# Shaping a Helical Minibinder for a Microbacterium Oxidase Family Protein

A tryptophan on a β-strand is the most distinctive residue of this site on a pyridoxamine 5'-phosphate oxidase family protein from Microbacterium. The site also takes in neighboring strands, loops and a helix, which together offer both nonpolar and charged side chains.

Target sequence: MIRTLSEQESLDLLPSASVGRLGFVDGGEVQIIPANYTVEDRGVLVVRTSSDGILSRLAHASPRVAFEVDYHDDHRGVGWSVLMNGSLRAVDDDEESPHVDSHRVIPWAGTSRTLRLRFRAQRVTGRQVRRVRDPLAEDD

Starting minibinder, 80 residues: HIEFSDEEERFLRILRRELRRLEERGASIPEVAQRALRMTKAHARLFSEGEEEEEREEERLRDAVERILVEVQREVREEQ

The two are predicted to dock like this:
Amino acid sequence: MIRTLSEQESLDLLPSASVGRLGFVDGGEVQIIPANYTVEDRGVLVVRTSSDGILSRLAHASPRVAFEVDYHDDHRGVGWSVLMNGSLRAVDDDEESPHVDSHRVIPWAGTSRTLRLRFRAQRVTGRQVRRVRDPLAEDD
Amino acid sequence: HIEFSDEEERFLRILRRELRRLEERGASIPEVAQRALRMTKAHARLFSEGEEEEEREEERLRDAVERILVEVQREVREEQ
Repeated sequence: MIRTLSEQESLDLLPSASVGRLGFVDGGEVQIIPANYTVEDRGVLVVRTSSDGILSRLAHASPRVAFEVDYHDDHRGVGWSVLMNGSLRAVDDDEESPHVDSHRVIPWAGTSRTLRLRFRAQRVTGRQVRRVRDPLAEDD
Repeated sequence: HIEFSDEEERFLRILRRELRRLEERGASIPEVAQRALRMTKAHARLFSEGEEEEEREEERLRDAVERILVEVQREVREEQ
């Protein structure tokens, strides 16, 4: 069975996972890539992914994107999914560190392929699924 | 003492991590407590088949959640 989750229920599930899927359009083609995330604030995520340039261009344009997170437990037959539609922009290290050596901490960050992005959800759609027990499959 | 299932233990680990993040960012005590309650309710609702089972799961977790709240607050304060 499928149950629709409220926005609050959906957002409260996000700390339960650490990997999601970023969906966006590039060159007229839909792209989906996995990305790690952490919850920064209500409906605001910091997303980390490898980037070779496509995501840098994407973040620079501040585009509308989708971000999806899910979970399932096959043993219990239970799962949930949260789809978010919102905007994405790059995170500068300076935004995280007042008065810290953030500028000096990253001489090697330019050689790292990890790009940090801030995603802000504008619409949240959550669903819970539960496998229905089949009474005809049991012999009591 | 209460024995928790693997799923309940996973939830408590996730909860501790999230509450520590909030404390480290300077969230107020009421804000952290409210987040803990909402996360616990969301967990219980996900893994329960009705309102009565949901309430029982919340009750099962209550003491552990309260303990985590106190422990995280103390640990973050001592690290600062």

All structures and binding outcomes here come from computational prediction, not laboratory measurement. Each candidate is made from the best design so far, called the baseline, and is compared with it.

## The binder's two helices and opening loop

The first candidate carries R38M, in helix 2. The starting design has no reliable placement on the target, so Arg38 has no assignable partners. This variant is predicted to bind worse, and the change is dropped. Methionine removes a positive charge, but the variant's placement is also uncertain, leaving the loss unexplained.

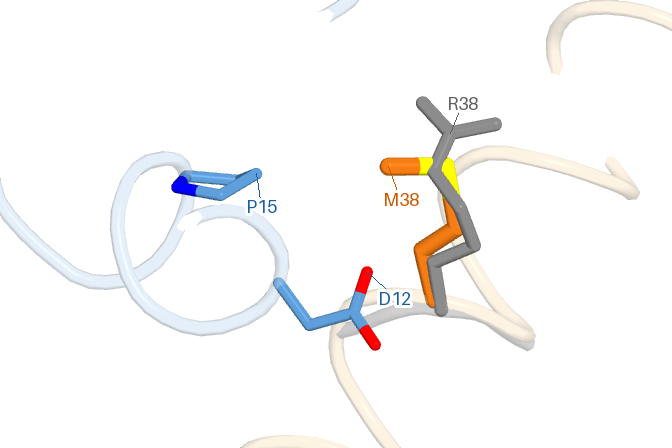
R38M near target Asp12 and Pro15, with the old binder laid onto the new pose, the old side chain gray, the new one orange and target residues blue. Here and below, any dashes link polar atoms that lie close in one sampled model; some don't hold up in repeat predictions, and the text doesn't count them.

R10W puts a large aromatic ring in helix 1, replacing an arginine whose contacts are likewise unknown. The predicted effect on binding is negative. No dependable complex emerges to show why, and the binder keeps Arg10.

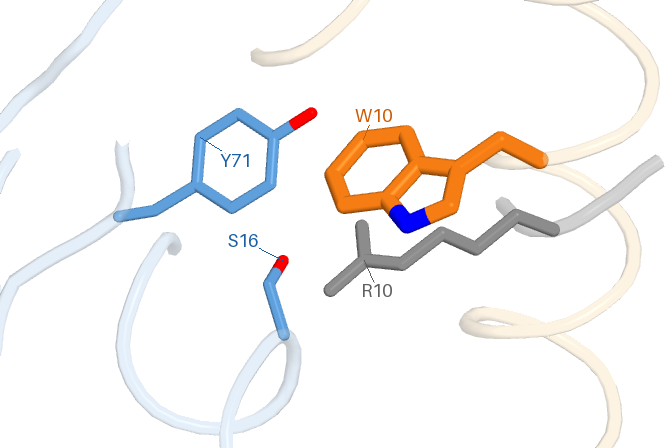
R10W beside target Ser16 and Tyr71.

L46Y exchanges a helix 2 leucine, also without defined partners, for tyrosine. Swapped into the baseline, the change impairs predicted binding. Tyrosine is larger and more polar, but the pose is too uncertain to implicate either property.

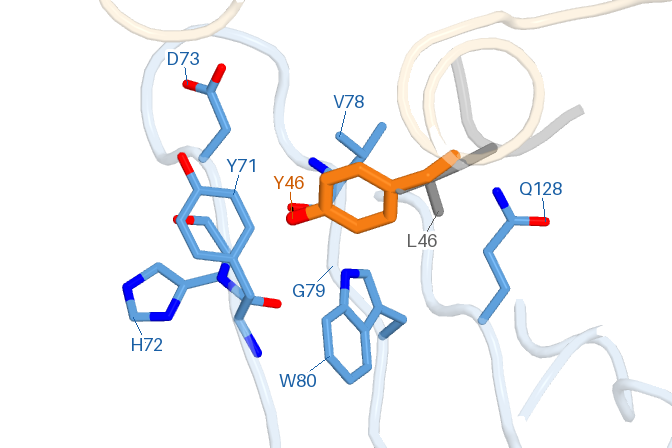
L46Y among target residues including Tyr71, Val78, Trp80 and Gln128.

S5Y enlarges a serine in the binder's opening loop, where no contact can be assigned. For this variant, computed affinity falls. Its placement remains unresolved, and the starting design stays the baseline.

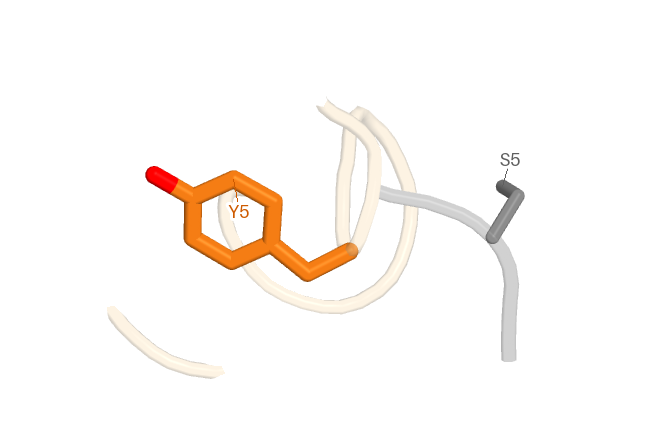
S5Y with the old binder laid onto the new pose and no target residue near enough to draw.

I14T replaces an isoleucine of undetermined contacts in helix 1 with threonine, which is also β-branched but polar. Modelled engagement of the target wanes. Again there is no trustworthy interface to interpret, and the change is set aside.

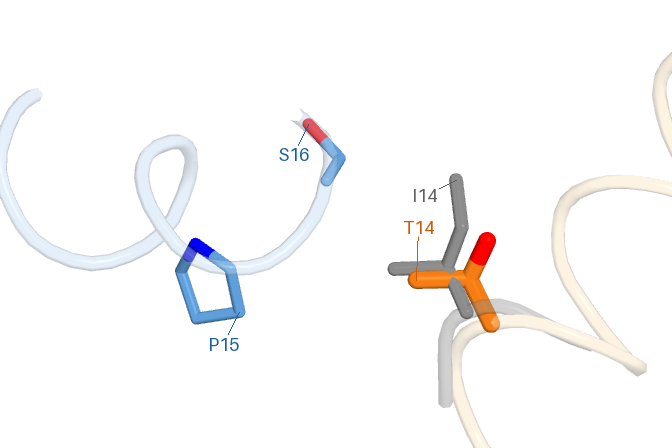
I14T beside target Pro15 and Ser16.

## Polar positions along the helices

E7N+E18H replaces two helix 1 glutamates, neither with known partners. This variant is predicted to bind far better and becomes the baseline. The binder now has a well-defined pose, with its Asn7 against target Arg76 and its His18 against target Pro15 and Val39.

Removing two negative charges may ease the approach to a site rich in acidic residues. A histidine ring also plausibly suits the nonpolar proline and valine better than a carboxylate, which is costly to strip of water. Because the changes arrive together, neither can be credited alone.

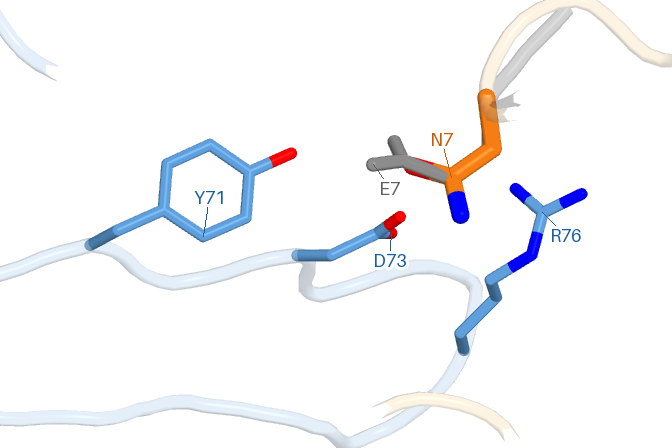
E7N near target Tyr71, Asp73 and Arg76.

R38K keeps a positive charge in helix 2. In the baseline, binder Arg38 rests against target Gln8 and Asp12, close to the like charge of target Arg42. The predicted effect on binding is strongly negative, and the pose becomes uncertain. Charge alone seems insufficient here. Since methionine also fared worse in the starting design, arginine's broad, flat guanidinium group may be what fits this surface.

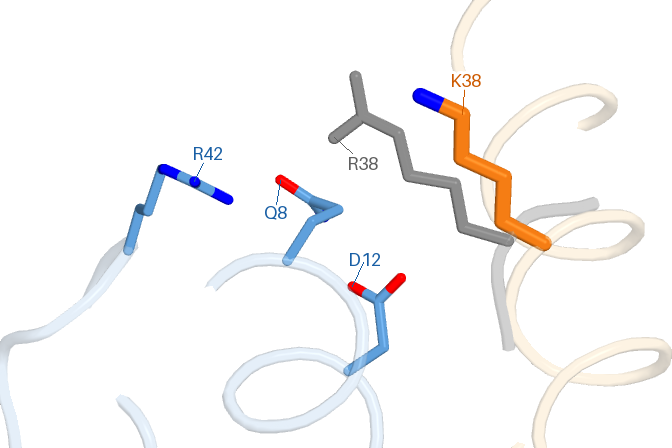
R38K with target Gln8, Asp12 and Arg42.

R10M+R25M replaces two arginines in helix 1. Binder Arg10 hydrogen-bonds to the backbone of target Ser16 and lies against target Tyr71, while binder Arg25 touches target Glu40 and hydrogen-bonds to its backbone. Swapped into the baseline, the pair severely impairs predicted binding and leaves no reliable placement. Methionine's side chain cannot donate hydrogen bonds, so losing one or both backbone links is a likely cause.

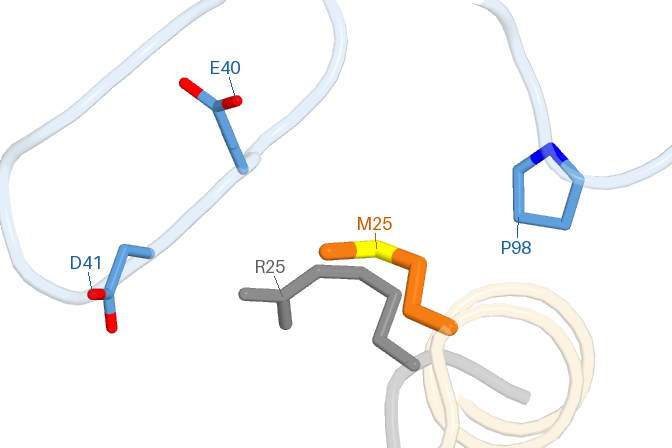
R25M near target Glu40, Asp41 and Pro98.

N7Q+R25K lengthens the amide that touches target Arg76 and substitutes lysine for the arginine that reaches target Glu40. Computed affinity falls sharply relative to the baseline. Binder Gln7 forms a hydrogen bond to target Tyr71, but binder Lys25 finds no lasting partner. The new bond may fail to repay the lost contacts, although the pair does not reveal each change's share.

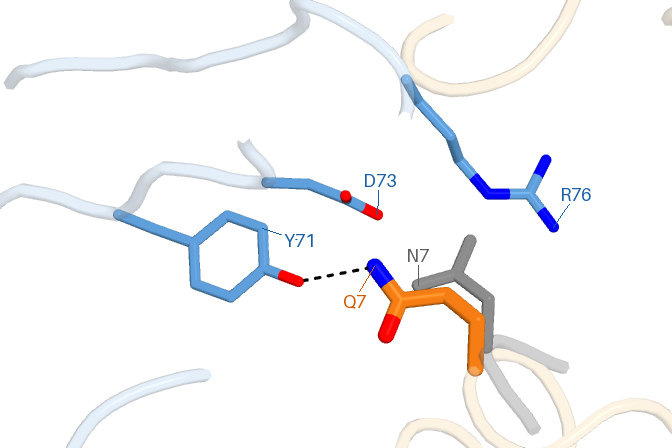
N7Q with target Tyr71, Asp73 and Arg76.

R10F+R38V places a hydrophobic residue on each helix. The first arginine contacts target Ser16 and Tyr71, and the second contacts target Gln8 and Asp12. Modelled engagement weakens greatly, and the binder can no longer be placed with confidence. Phenylalanine could in principle stack on a tyrosine, but neither replacement offers the polar groups these partners probably favor.

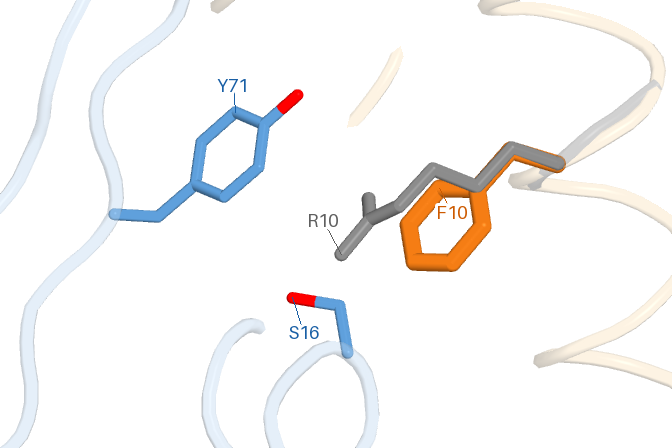
R10F near target Ser16 and Tyr71, with the variant laid onto the earlier design's pose.

I14L+R38K alters the branching of binder Ile14, which sits against target Pro15 and Ser16, and again replaces the arginine beside target Gln8 and Asp12. This variant is expected to bind far worse, and its pose is unresolved. R38K alone already produces a large loss, so the result says little about leucine.

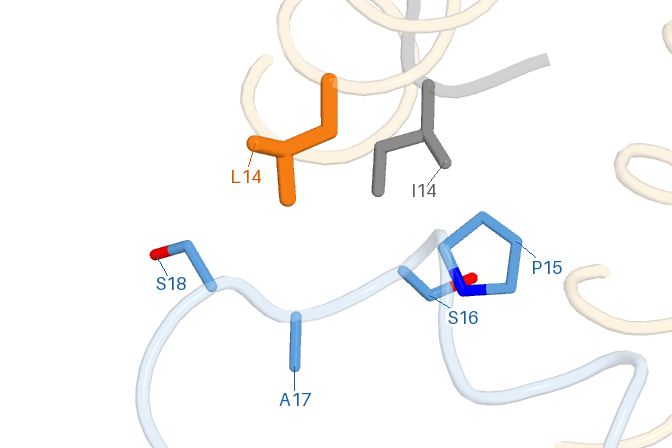
I14L alongside target Pro15, Ser16, Ala17 and Ser18.

N7L+H18Q changes the asparagine touching target Arg76 and the histidine touching target Pro15 and Val39. The computed effect on binding is strongly negative, with no dependable contacts left to inspect. Loss of the polar amide at one position, the ring at the other, or both could be responsible. The baseline remains E7N+E18H.

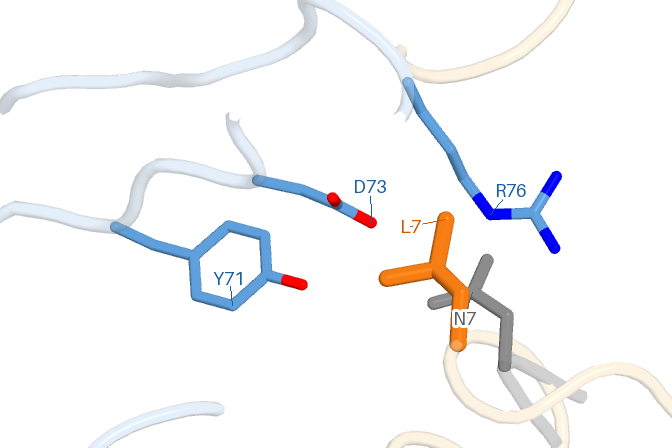
N7L near target Tyr71, Asp73 and Arg76.

## The end of helix 2 and the target's strands

E49D shortens an acidic residue in the loop after helix 2. Binder Glu49 lies against target Arg130 and forms a salt bridge with target Arg133. Introduced into the baseline, the change impairs predicted binding and is not kept.

Binder Asp49 only grazes target Arg130, and the salt bridge disappears. New contacts elsewhere, from binder Arg21 to target Thr38 and binder Arg45 to target Glu9, do not make up the difference. With one fewer methylene group, aspartate probably lacks the reach to use its charge.

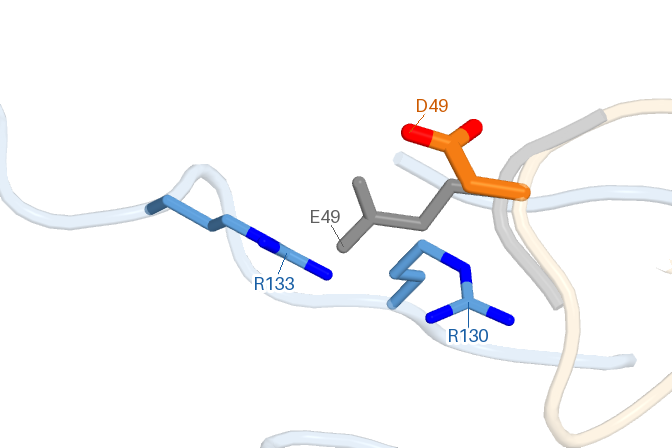
E49D with target Arg130 and Arg133.

L46I moves a side-chain branch closer to the backbone. Binder Leu46 nestles against target Val78, Trp80 and Gln128, and makes backbone hydrogen bonds with target Gln128 and Arg130. Predicted affinity rises sharply, and L46I joins the baseline.

Binder Ile46 retains those hydrogen bonds and the packing against target Trp80 and Gln128, but touches target Leu13 in place of Val78. Binder Ala42 now also meets target Leu13, and binder Phe47 meets target Tyr71. Leucine and isoleucine are isomers, so the gain likely comes from shape, which may let this stretch of helix settle against both the target's helix and its strands.

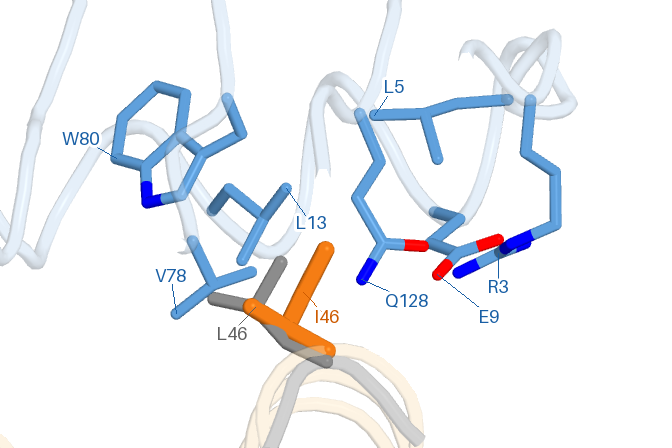
L46I among target residues including Leu13, Val78, Trp80 and Gln128.

## Side-chain size across the interface

S5W puts tryptophan in the opening loop, where binder Ser5 only brushes target Arg76. Modelled engagement drops steeply, and the serine stays. The new ring makes no persistent contact with the target, so contacts alone hardly explain so large a loss. Together with S5Y, the result suggests that this loop accommodates bulky aromatics poorly.

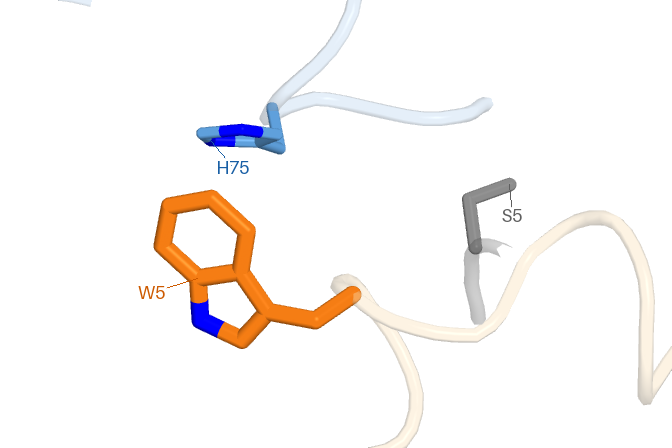
S5W near target His75, with the old binder laid onto the new pose.

I46W enlarges the binder residue seated against target Leu13, Trp80 and Gln128 and backbone-bonded to target Gln128 and Arg130. This variant is predicted to bind far worse and has no secure pose, so isoleucine stays. Tyrosine also lost ground here in the starting design. The space probably fits a compact aliphatic group better than a large ring.

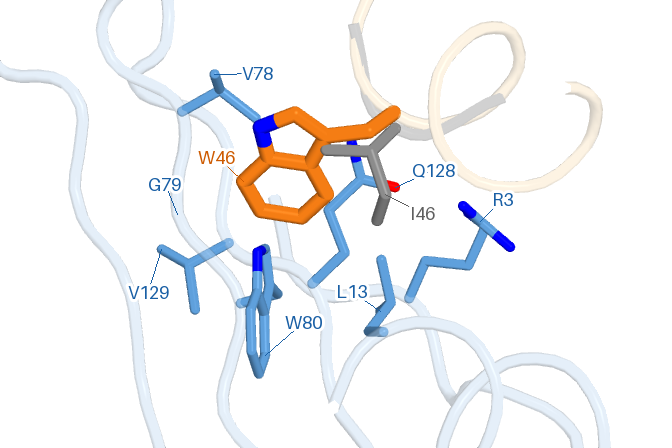
I46W near target Leu13, Val78, Trp80 and Gln128, with the variant laid onto the earlier design's pose.

I14A trims binder Ile14, which in this baseline touches target Ser16, to a methyl side chain. The predicted effect on binding is positive, and the change is carried forward. Binder Ala14 still touches target Ser16, while contacts from binder Asn7 to target Arg76 and binder Arg38 to target Gln8 are lost.

These contacts do not explain the gain. One possibility is that alanine favors a helix more than β-branched isoleucine or threonine does, which would fit the earlier I14T result. Leucine also favors helices, but it appears only alongside R38K.

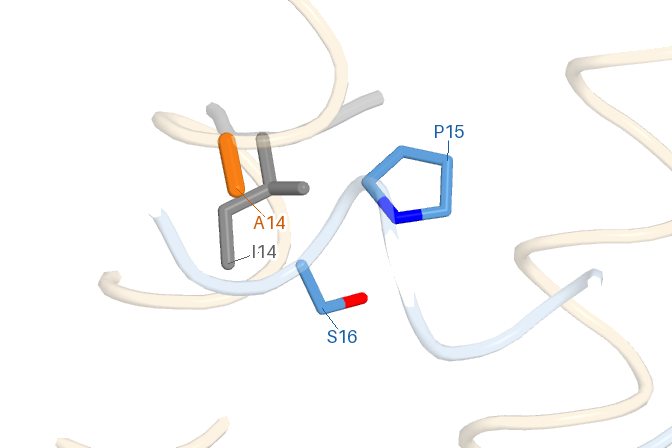
I14A beside target Pro15 and Ser16.

## The assembled interface

The best design carries E7N+I14A+E18H+L46I. It has a confidently modelled interface and is predicted to bind far better than the start.

Final sequence: HIEFSDNEERFLRALRRHLRRLEERGASIPEVAQRALRMTKAHARIFSEGEEEEEREEERLRDAVERILVEVQREVREEQ

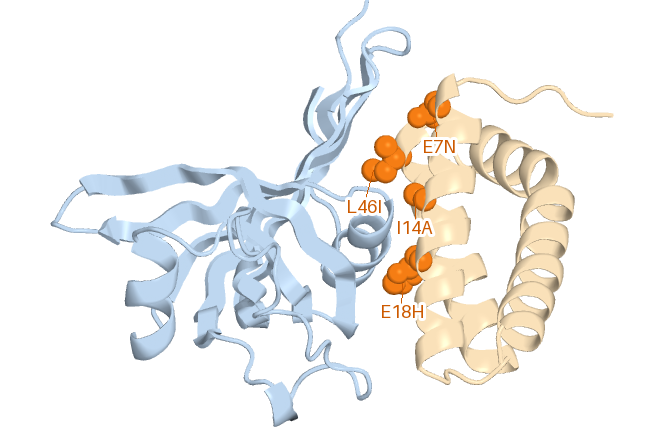
The whole final complex, with the target pale blue, the binder pale orange and side chains that differ from the start as orange spheres.

## What the target asks of a binder

On helix 2, the predictions favor a compact, branched hydrophobic residue at position 46. In the final complex, binder Ile46 meets target Leu5, Leu13, Trp80 and Gln128. Binder Met39, Ala42 and Phe47 extend the packing to target Pro15, Leu13 and Tyr71, respectively, although these binder positions are never varied. Backbone hydrogen bonds tie binder Ile46 to target Gln128 and Arg130, and binder Ser48 to the same arginine.

Around this patch, the predictions favor long charged side chains: binder Arg38 against target Asp12, and binder Glu49, whose final salt bridge is to target Arg130.

On helix 1, they favor alanine at position 14 and arginines at 10 and 25, which reach the backbone of target Ser16 and Glu40. They also favor binder Asn7 and His18 over two glutamates, with the histidine lying on target Pro15 and Val39. The evidence for positions 7, 18 and 25 comes only from paired changes. In the opening loop, the small binder Ser5 ends up hydrogen-bonded to target Arg76.

The predictions argue against large aromatics at binder positions 5, 10 and 46, threonine at 14, and hydrophobic replacements for the arginines tested. They also disfavor R38K and E49D, which suggests that at this interface a side chain's shape and reach matter even when its charge is preserved.